Engineer: Which surface of the target, a DUF2513 domain-containing protein from Planococcaceae, does this 69-residue minibinder cover?

The target sequence is: MENFDFHNTKQPVLSSQFLSASHRSLFFQRLNDLTSYQQISPEYQAVLFILTSDDELYEKMGPYFSSDGFRSSDLFNETDFSGGYATIARAAADLFGQDYDTSLSGLVSSLDHDLFHTFLQALIIRKYGVNG

The starting binder is: NLTPEEKEIIAKAGAAVINQGGKASAEELRRAIALADKALNNPEGISEDHLRRVRRIRRLFRERLREAQ

This is the structural model for those sequences.
């Protein structure tokens, strides 16, 4: 039976992964700054996963994301992002439900390998939650 | 269908289960499970996406409860 269990021999494709131990540590540190409801909310988790994944994203997005929500309109009006960073920041706002209409072709063409991997993990988190 | 206070009980238990350093007591987990069941038994007006989220967190509560006992 155990030798025939496909679940034991195959990693779930839909499982999310942190990029590093330091990414994971920062994510949970900042998660603790949110309310209990927000900590379990996939919308908050997905944005937090993105913004803690990269130093530039953290520095630029962090002031606009808190227990008061994601002030994405202010972020994009006040902050200068280069190409791929602009795209993933906008995608984070879309995962939060803020209707920037980030295109799939835009995601594929604008995000380098690392940012695209980060986005895919955040998408899994938005669907199933962290720990899912 | 759940009150704000009941939602907060579930949220606190969920945060404790999700946070790597957090713990929820067996009593907190049982109460959160009962409230999750209440929502799932009265699903009118709750989106399928939200029902799926409630089922997921109830499963996490049940797993953690078995570990606490």

Analyst: It covers a mostly helical patch. The binder's first helix lies against target Ser36, Tyr37, Gln39 and Ile40, and the following loop reaches target Arg24 and Asn32. Its third helix meets target Pro42, Glu43 and the stretch around Tyr128. Every structure and shift in binding here is computed, not measured. Each candidate is compared with the template, meaning the best design so far.

Engineer: How does N19S with Q20A compare with the starting template?

Analyst: It is predicted to underperform. In the binder's loop, Asn19 hydrogen-bonds to target Asn32, while Gln20 bonds to and rests against target Arg24. The shorter replacements may not reach those partners, but the candidate has no reliable bound model to show this.

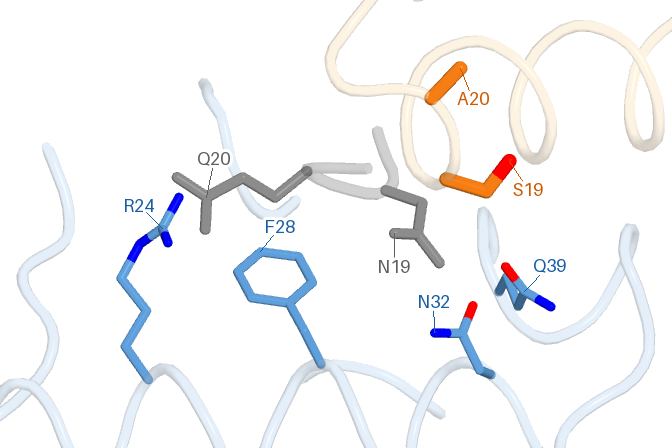
N19S and Q20A overlaid on the template pose near target Arg24 and Asn32, with old side chains gray, new ones orange and target residues blue. Each close-up shows one of several predicted models, with close polar atoms joined by dashes; a bond that most other predictions lack is treated as absent in the text.

Engineer: Is complex formation favoured or disfavoured by A11L with I18Y?

Analyst: Disfavoured, in the prediction. On the binder's first helix, Ala11 sits against target Ser36 and Tyr37, and Ile18 against target Ile40. Added bulk could crowd this face, although the new arrangement is uncertain and neither change can be blamed alone.

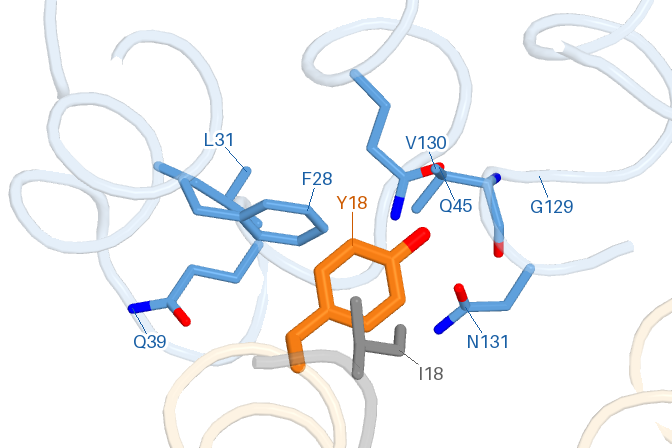
I18Y overlaid on the template pose near target Phe28, Gln39 and Val130.

Engineer: Would A11Q with K12S bind better or worse than the template?

Analyst: Worse, as modelled. Binder Lys12 only grazes target Ser36, whereas Ala11 nestles against target Ser36 and Tyr37. Glutamine may be too large for the alanine's place, but two changes and no dependable pose leave that an inference.

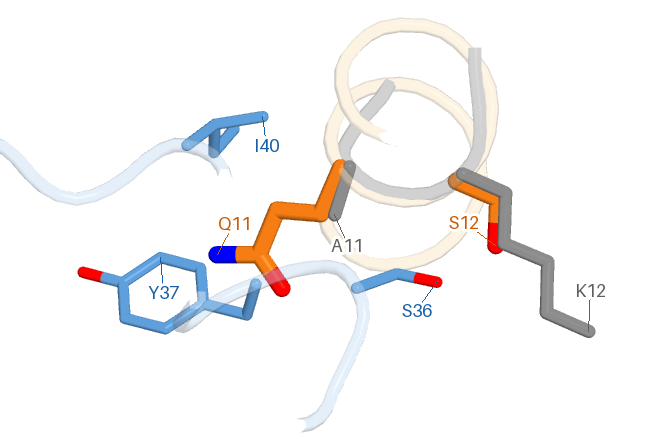
A11Q and K12S overlaid on the template pose near target Ser36 and Tyr37.

Engineer: If I introduce E8L, what happens to binding?

Analyst: Predicted binding decreases. Glu8, on the binder's first helix, merely brushes target Ser36, and the leucine candidate cannot be placed with confidence. So faint a contact does not explain the loss.

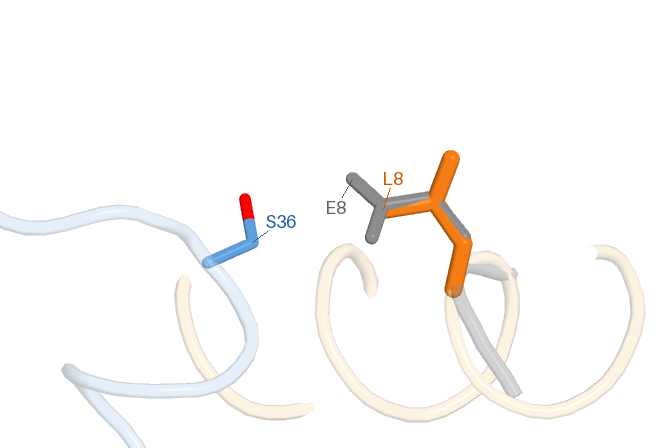
E8L overlaid on the template pose beside target Ser36.

Engineer: Is R53K worth synthesizing for tighter binding?

Analyst: No, it is expected to bind worse. Arg53, on the binder's third helix, leans on target Pro42 and forms a salt bridge with Glu43, though it also lies near the target's positive Arg126. Lysine keeps the charge, so the difference may lie in reach or hydrogen bonding. Its own placement is unresolved.

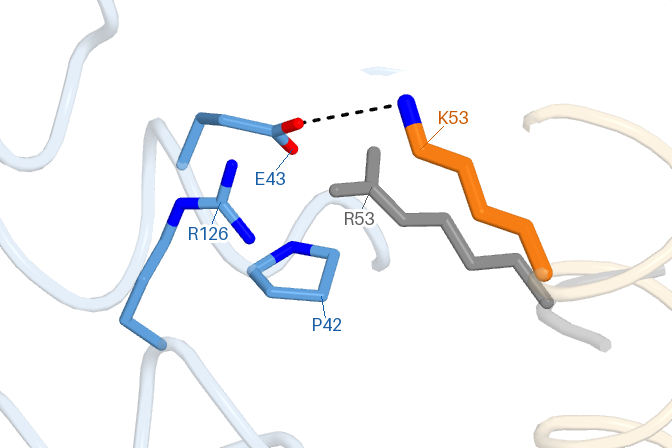
R53K with target Pro42, Glu43 and Arg126.

Engineer: How does Q20P fare against the template?

Analyst: It is predicted to outperform it by a wide margin, and becomes the template. The binder loop gives up its hydrogen bond to target Arg24, but proline still lies against that residue and also meets target Phe28. A nonpolar ring suits an aromatic neighbour, and proline's restricted backbone may steady the loop.

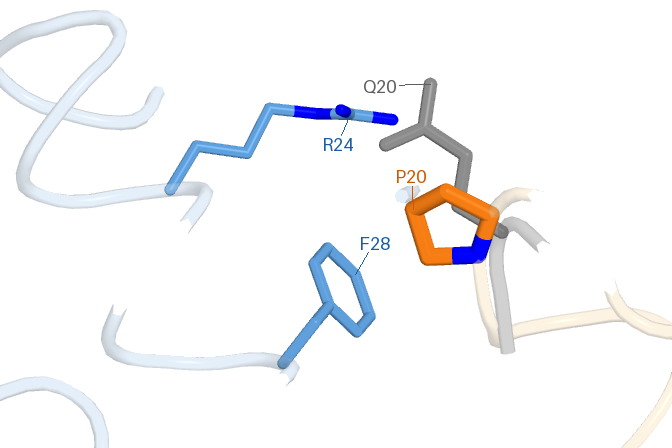
Q20P with target Arg24 and Phe28.

Engineer: Does P4K with R53E favour or disfavour the complex?

Analyst: The pair is computed to disfavour it. Binder position 4 hardly reaches target Tyr37 either way. Binder Glu53 keeps the contact with target Pro42 and removes the like-charge pairing with Arg126, but loses the salt bridge to Glu43. Placing an acid near that target glutamate may be the cost, though P4K could contribute.

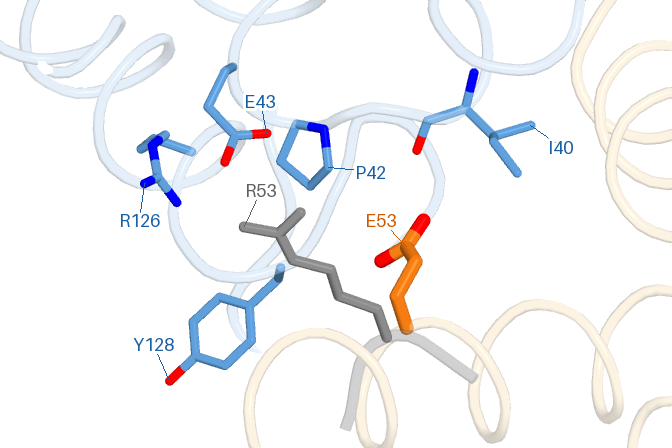
R53E with target Pro42, Glu43 and Arg126.

Engineer: Would I18L with N19Q bind better or worse?

Analyst: Worse, by prediction. Binder Leu18 keeps the contact with target Ile40 and adds target Asn131. Binder Asn19, which in this template hydrogen-bonds to target Gln39, becomes a glutamine resting on target Asn32. A poorer fit for the longer polar side chain, or the altered branching at position 18, may outweigh the new contacts.

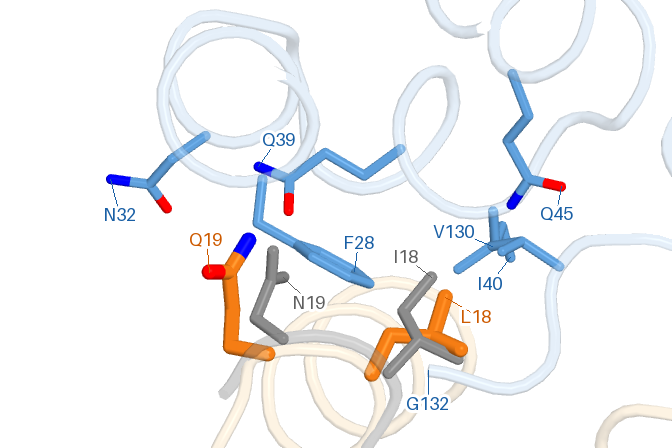
I18L and N19Q with target Asn32, Gln39 and Ile40.

Engineer: What happens if I introduce I10F and R53N?

Analyst: Predicted binding increases greatly, and both changes join the template. Binder Ile10, on the first helix, has no steady partner, while the larger Phe10 reaches the hydrophobic target Ile40. Binder Asn53 stays against target Pro42, trades the Glu43 salt bridge for a hydrogen bond to the Ile40 backbone, and takes a positive charge away from target Arg126.

Elsewhere, binder Arg52 gains a bond to the backbone of target Lys127, and binder Arg56 stops packing against target Tyr128. Both changes plausibly help, but their shares cannot be separated.

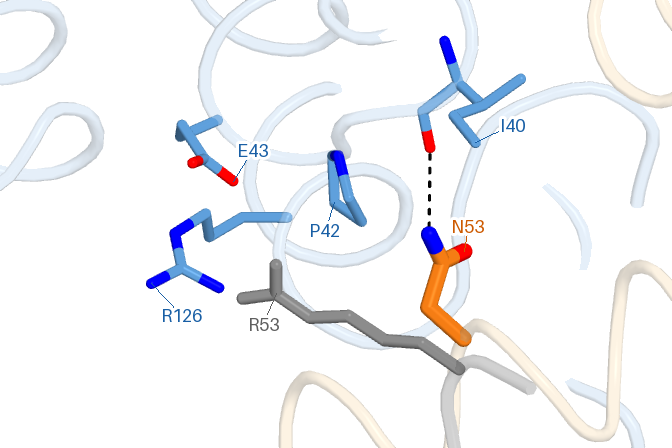
R53N with target Ile40, Pro42, Glu43 and Arg126.

Engineer: Is N19D worth making for tighter binding?

Analyst: No, its modelled binding is weaker. Binder Asn19 hydrogen-bonds to target Gln39, while aspartate only skims target Phe28 and Asn32. It has nearly the same shape but lacks the amide's hydrogen-bond donor, and its charge may sit poorly beside an aromatic ring.

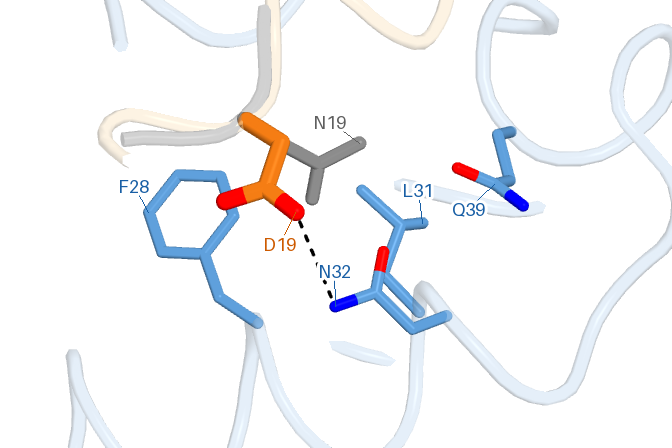
N19D with target Phe28, Asn32 and Gln39.

Engineer: How does K12L compare with the template?

Analyst: It roughly matches it in the predictions, so Lys12 stays. Leucine settles against target Ser36, which lysine scarcely reaches, and binder Arg56 regains its packing with target Tyr128. A small polar serine presumably offers leucine little hydrophobic surface to bury.

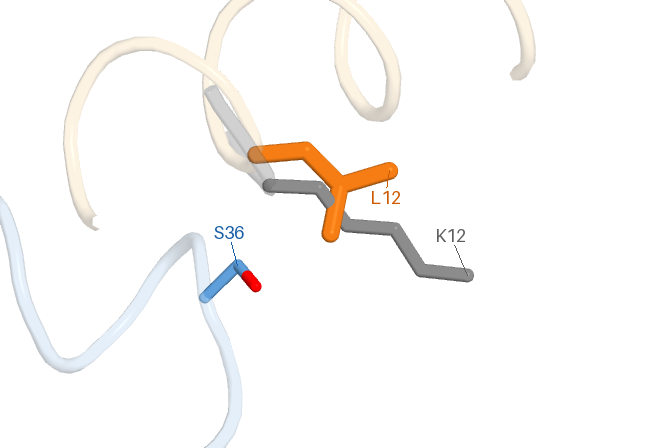
K12L with target Ser36.

Engineer: Is complex formation favoured or disfavoured by R56K?

Analyst: Strongly disfavoured, as computed. Arg56, on the binder's third helix, hydrogen-bonds to the backbone of target Tyr128 and Val130 and lies across Gly129. Lysine manages only a glancing contact with target Lys127. Charge alone seems insufficient, probably because arginine's broad guanidinium group can donate to several backbone carbonyls at once.

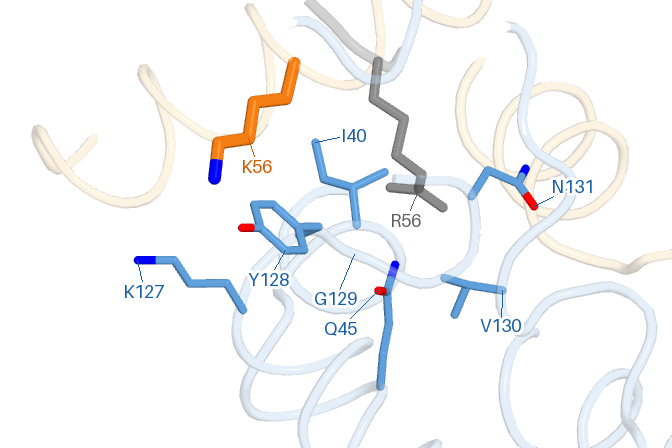
R56K with target Lys127, Tyr128, Gly129 and Val130.

Engineer: Would R56T bind better or worse than the template?

Analyst: Far worse, the prediction says. No trustworthy pose emerges, but threonine is likely much too short to replace arginine's bonds to the backbone of target Tyr128 and Val130.

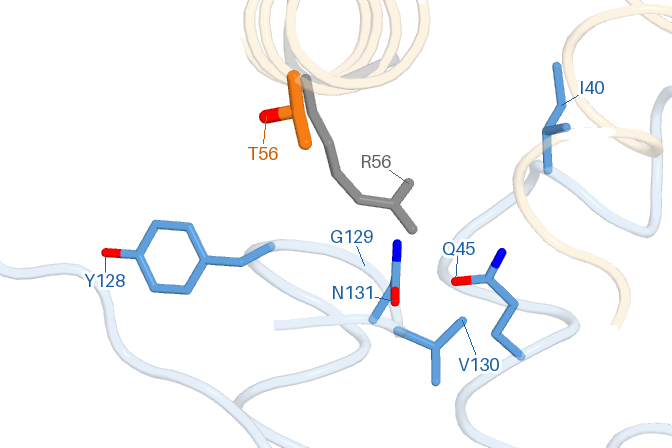
R56T overlaid on the template pose near target Tyr128, Gly129 and Val130.

Engineer: Suppose I introduce A15Y with N53I. What happens?

Analyst: Predicted binding drops sharply. Binder Ala15 fits against target Ser36 and Gln39, where tyrosine may lack room. At binder position 53, isoleucine's side chain cannot reproduce the hydrogen bond to target Ile40. Either could be responsible, and the candidate's geometry is uncertain.

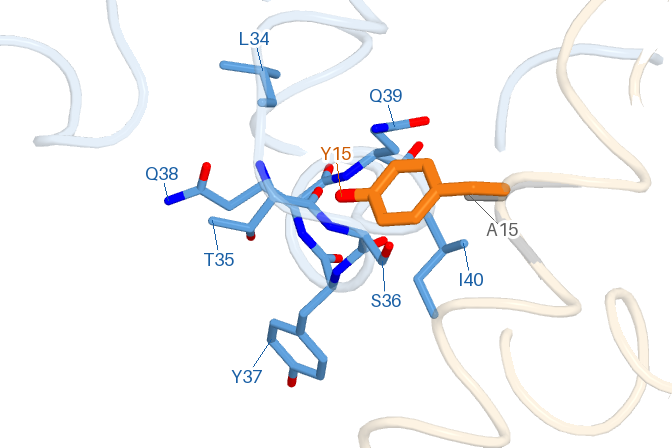
A15Y overlaid on the template pose near target Ser36, Gln39 and Ile40.

Engineer: Is E8M with R56M worth synthesizing?

Analyst: No, it is expected to bind far worse, and its placement is unclear. Methionine is long but cannot supply binder Arg56's hydrogen bonds to the target backbone, which fits the other replacements there. Binder Glu8 has only marginal contact with target Ser36, yet E8L also fares worse, so both changes may matter.

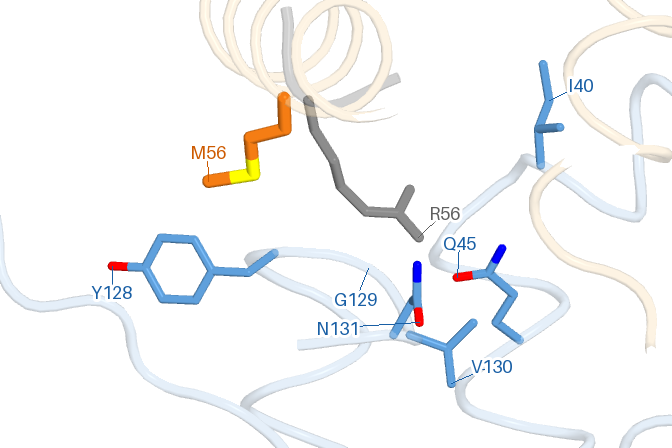
R56M overlaid on the template pose near target Tyr128 and Val130.

Engineer: How does A15L measure up to the template?

Analyst: It is predicted to underperform badly. Binder Ala15's methyl group lets the first helix lie close to target Ser36 and Gln39. There is no convincing pose for leucine, but this single change suggests that the space is too tight for a large side chain.

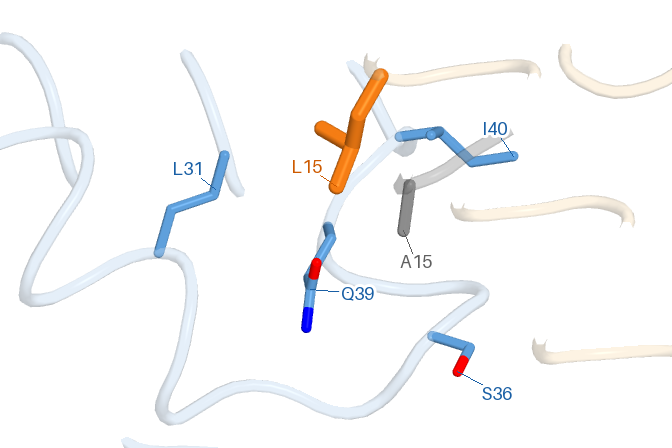
A15L with target Leu31, Ser36, Gln39 and Ile40.

Engineer: Does P20Y favour or disfavour the complex?

Analyst: The prediction heavily disfavours it. Binder Pro20 rests on target Phe28, whereas tyrosine finds no lasting partner. Binder Asn19 now meets Phe28, and binder Arg52 loses its bond to the backbone of target Lys127. Proline's compact shape and hold on the loop seem to matter more than simply having a ring.

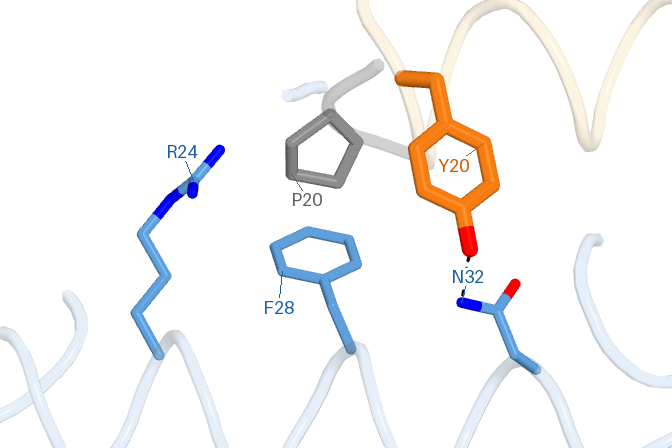
P20Y with target Arg24, Phe28 and Asn32.

Engineer: Would A15I with I18Y bind better or worse?

Analyst: Far worse, as modelled. Isoleucine adds branching where binder Ala15 meets target Ser36 and Gln39, and tyrosine replaces binder Ile18 beside target Ile40. Crowding would agree with the other bulky replacements at these positions, although no settled structure confirms it.

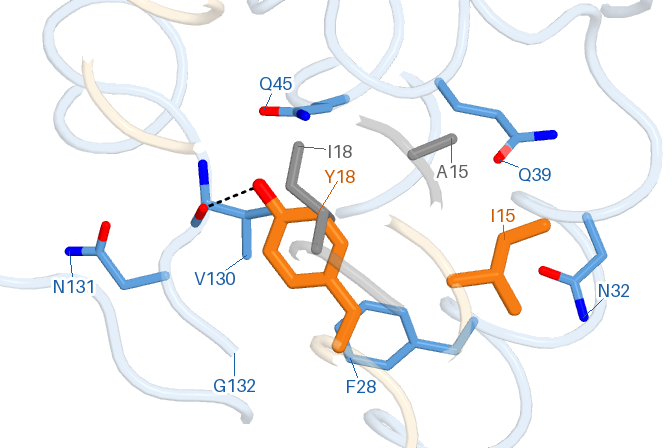
A15I and I18Y with target Phe28, Gln39 and Val130.

Engineer: If I introduce N19L, what happens to binding?

Analyst: Predicted binding increases, and the change joins the template. The binder loop gives up Asn19's hydrogen bond to target Gln39, and Leu19 lies against target Leu31 instead. Burying two nonpolar side chains together probably repays the lost bond, something serine, glutamine and aspartate are less able to do.

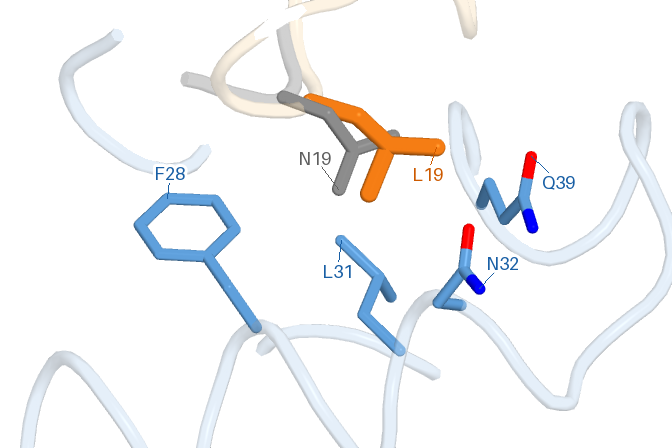
N19L with target Phe28, Leu31, Asn32 and Gln39.

Engineer: Which design is best overall?

Analyst: The one carrying I10F, N19L, Q20P and R53N. It is predicted to bind far better than the start, and its interface is modelled with confidence.

Its sequence is: NLTPEEKEIFAKAGAAVILPGGKASAEELRRAIALADKALNNPEGISEDHLRNVRRIRRLFRERLREAQ

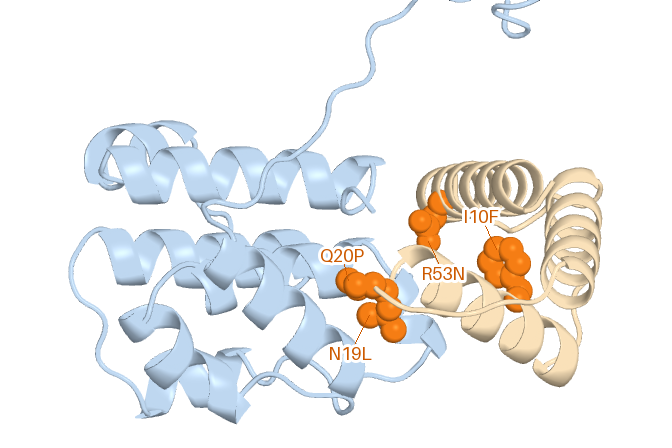
The whole final complex, with the target pale blue, the binder pale orange and the side chains that differ from the start as orange spheres.

Engineer: What does this target want from a binder?

Analyst: The predictions favour nonpolar cover in two places. Binder Phe10, Ile18 and Ile57 gather around target Ile40, while binder Leu19 and Pro20 meet target Leu31 and Phe28. Binder positions 11 and 15 appear to need a side chain as small as alanine, keeping the first helix close to target Ser36.

On the third helix, they favour hydrogen bonds to the target's backbone: binder Asn53 to Ile40, binder Arg52 to Lys127, and especially binder Arg56 to Tyr128 and Val130. Binder Asp49 adds a salt bridge with target Arg126.

They argue against bulk at binder position 15, and less directly at 11 and 18, against an acid at 19, and against replacing Pro20 or Arg56, even when lysine preserves the latter's charge. Leucine at the fringe positions 8 and 12 brings no predicted gain, so added hydrophobicity seems to pay only where the target offers a nonpolar partner.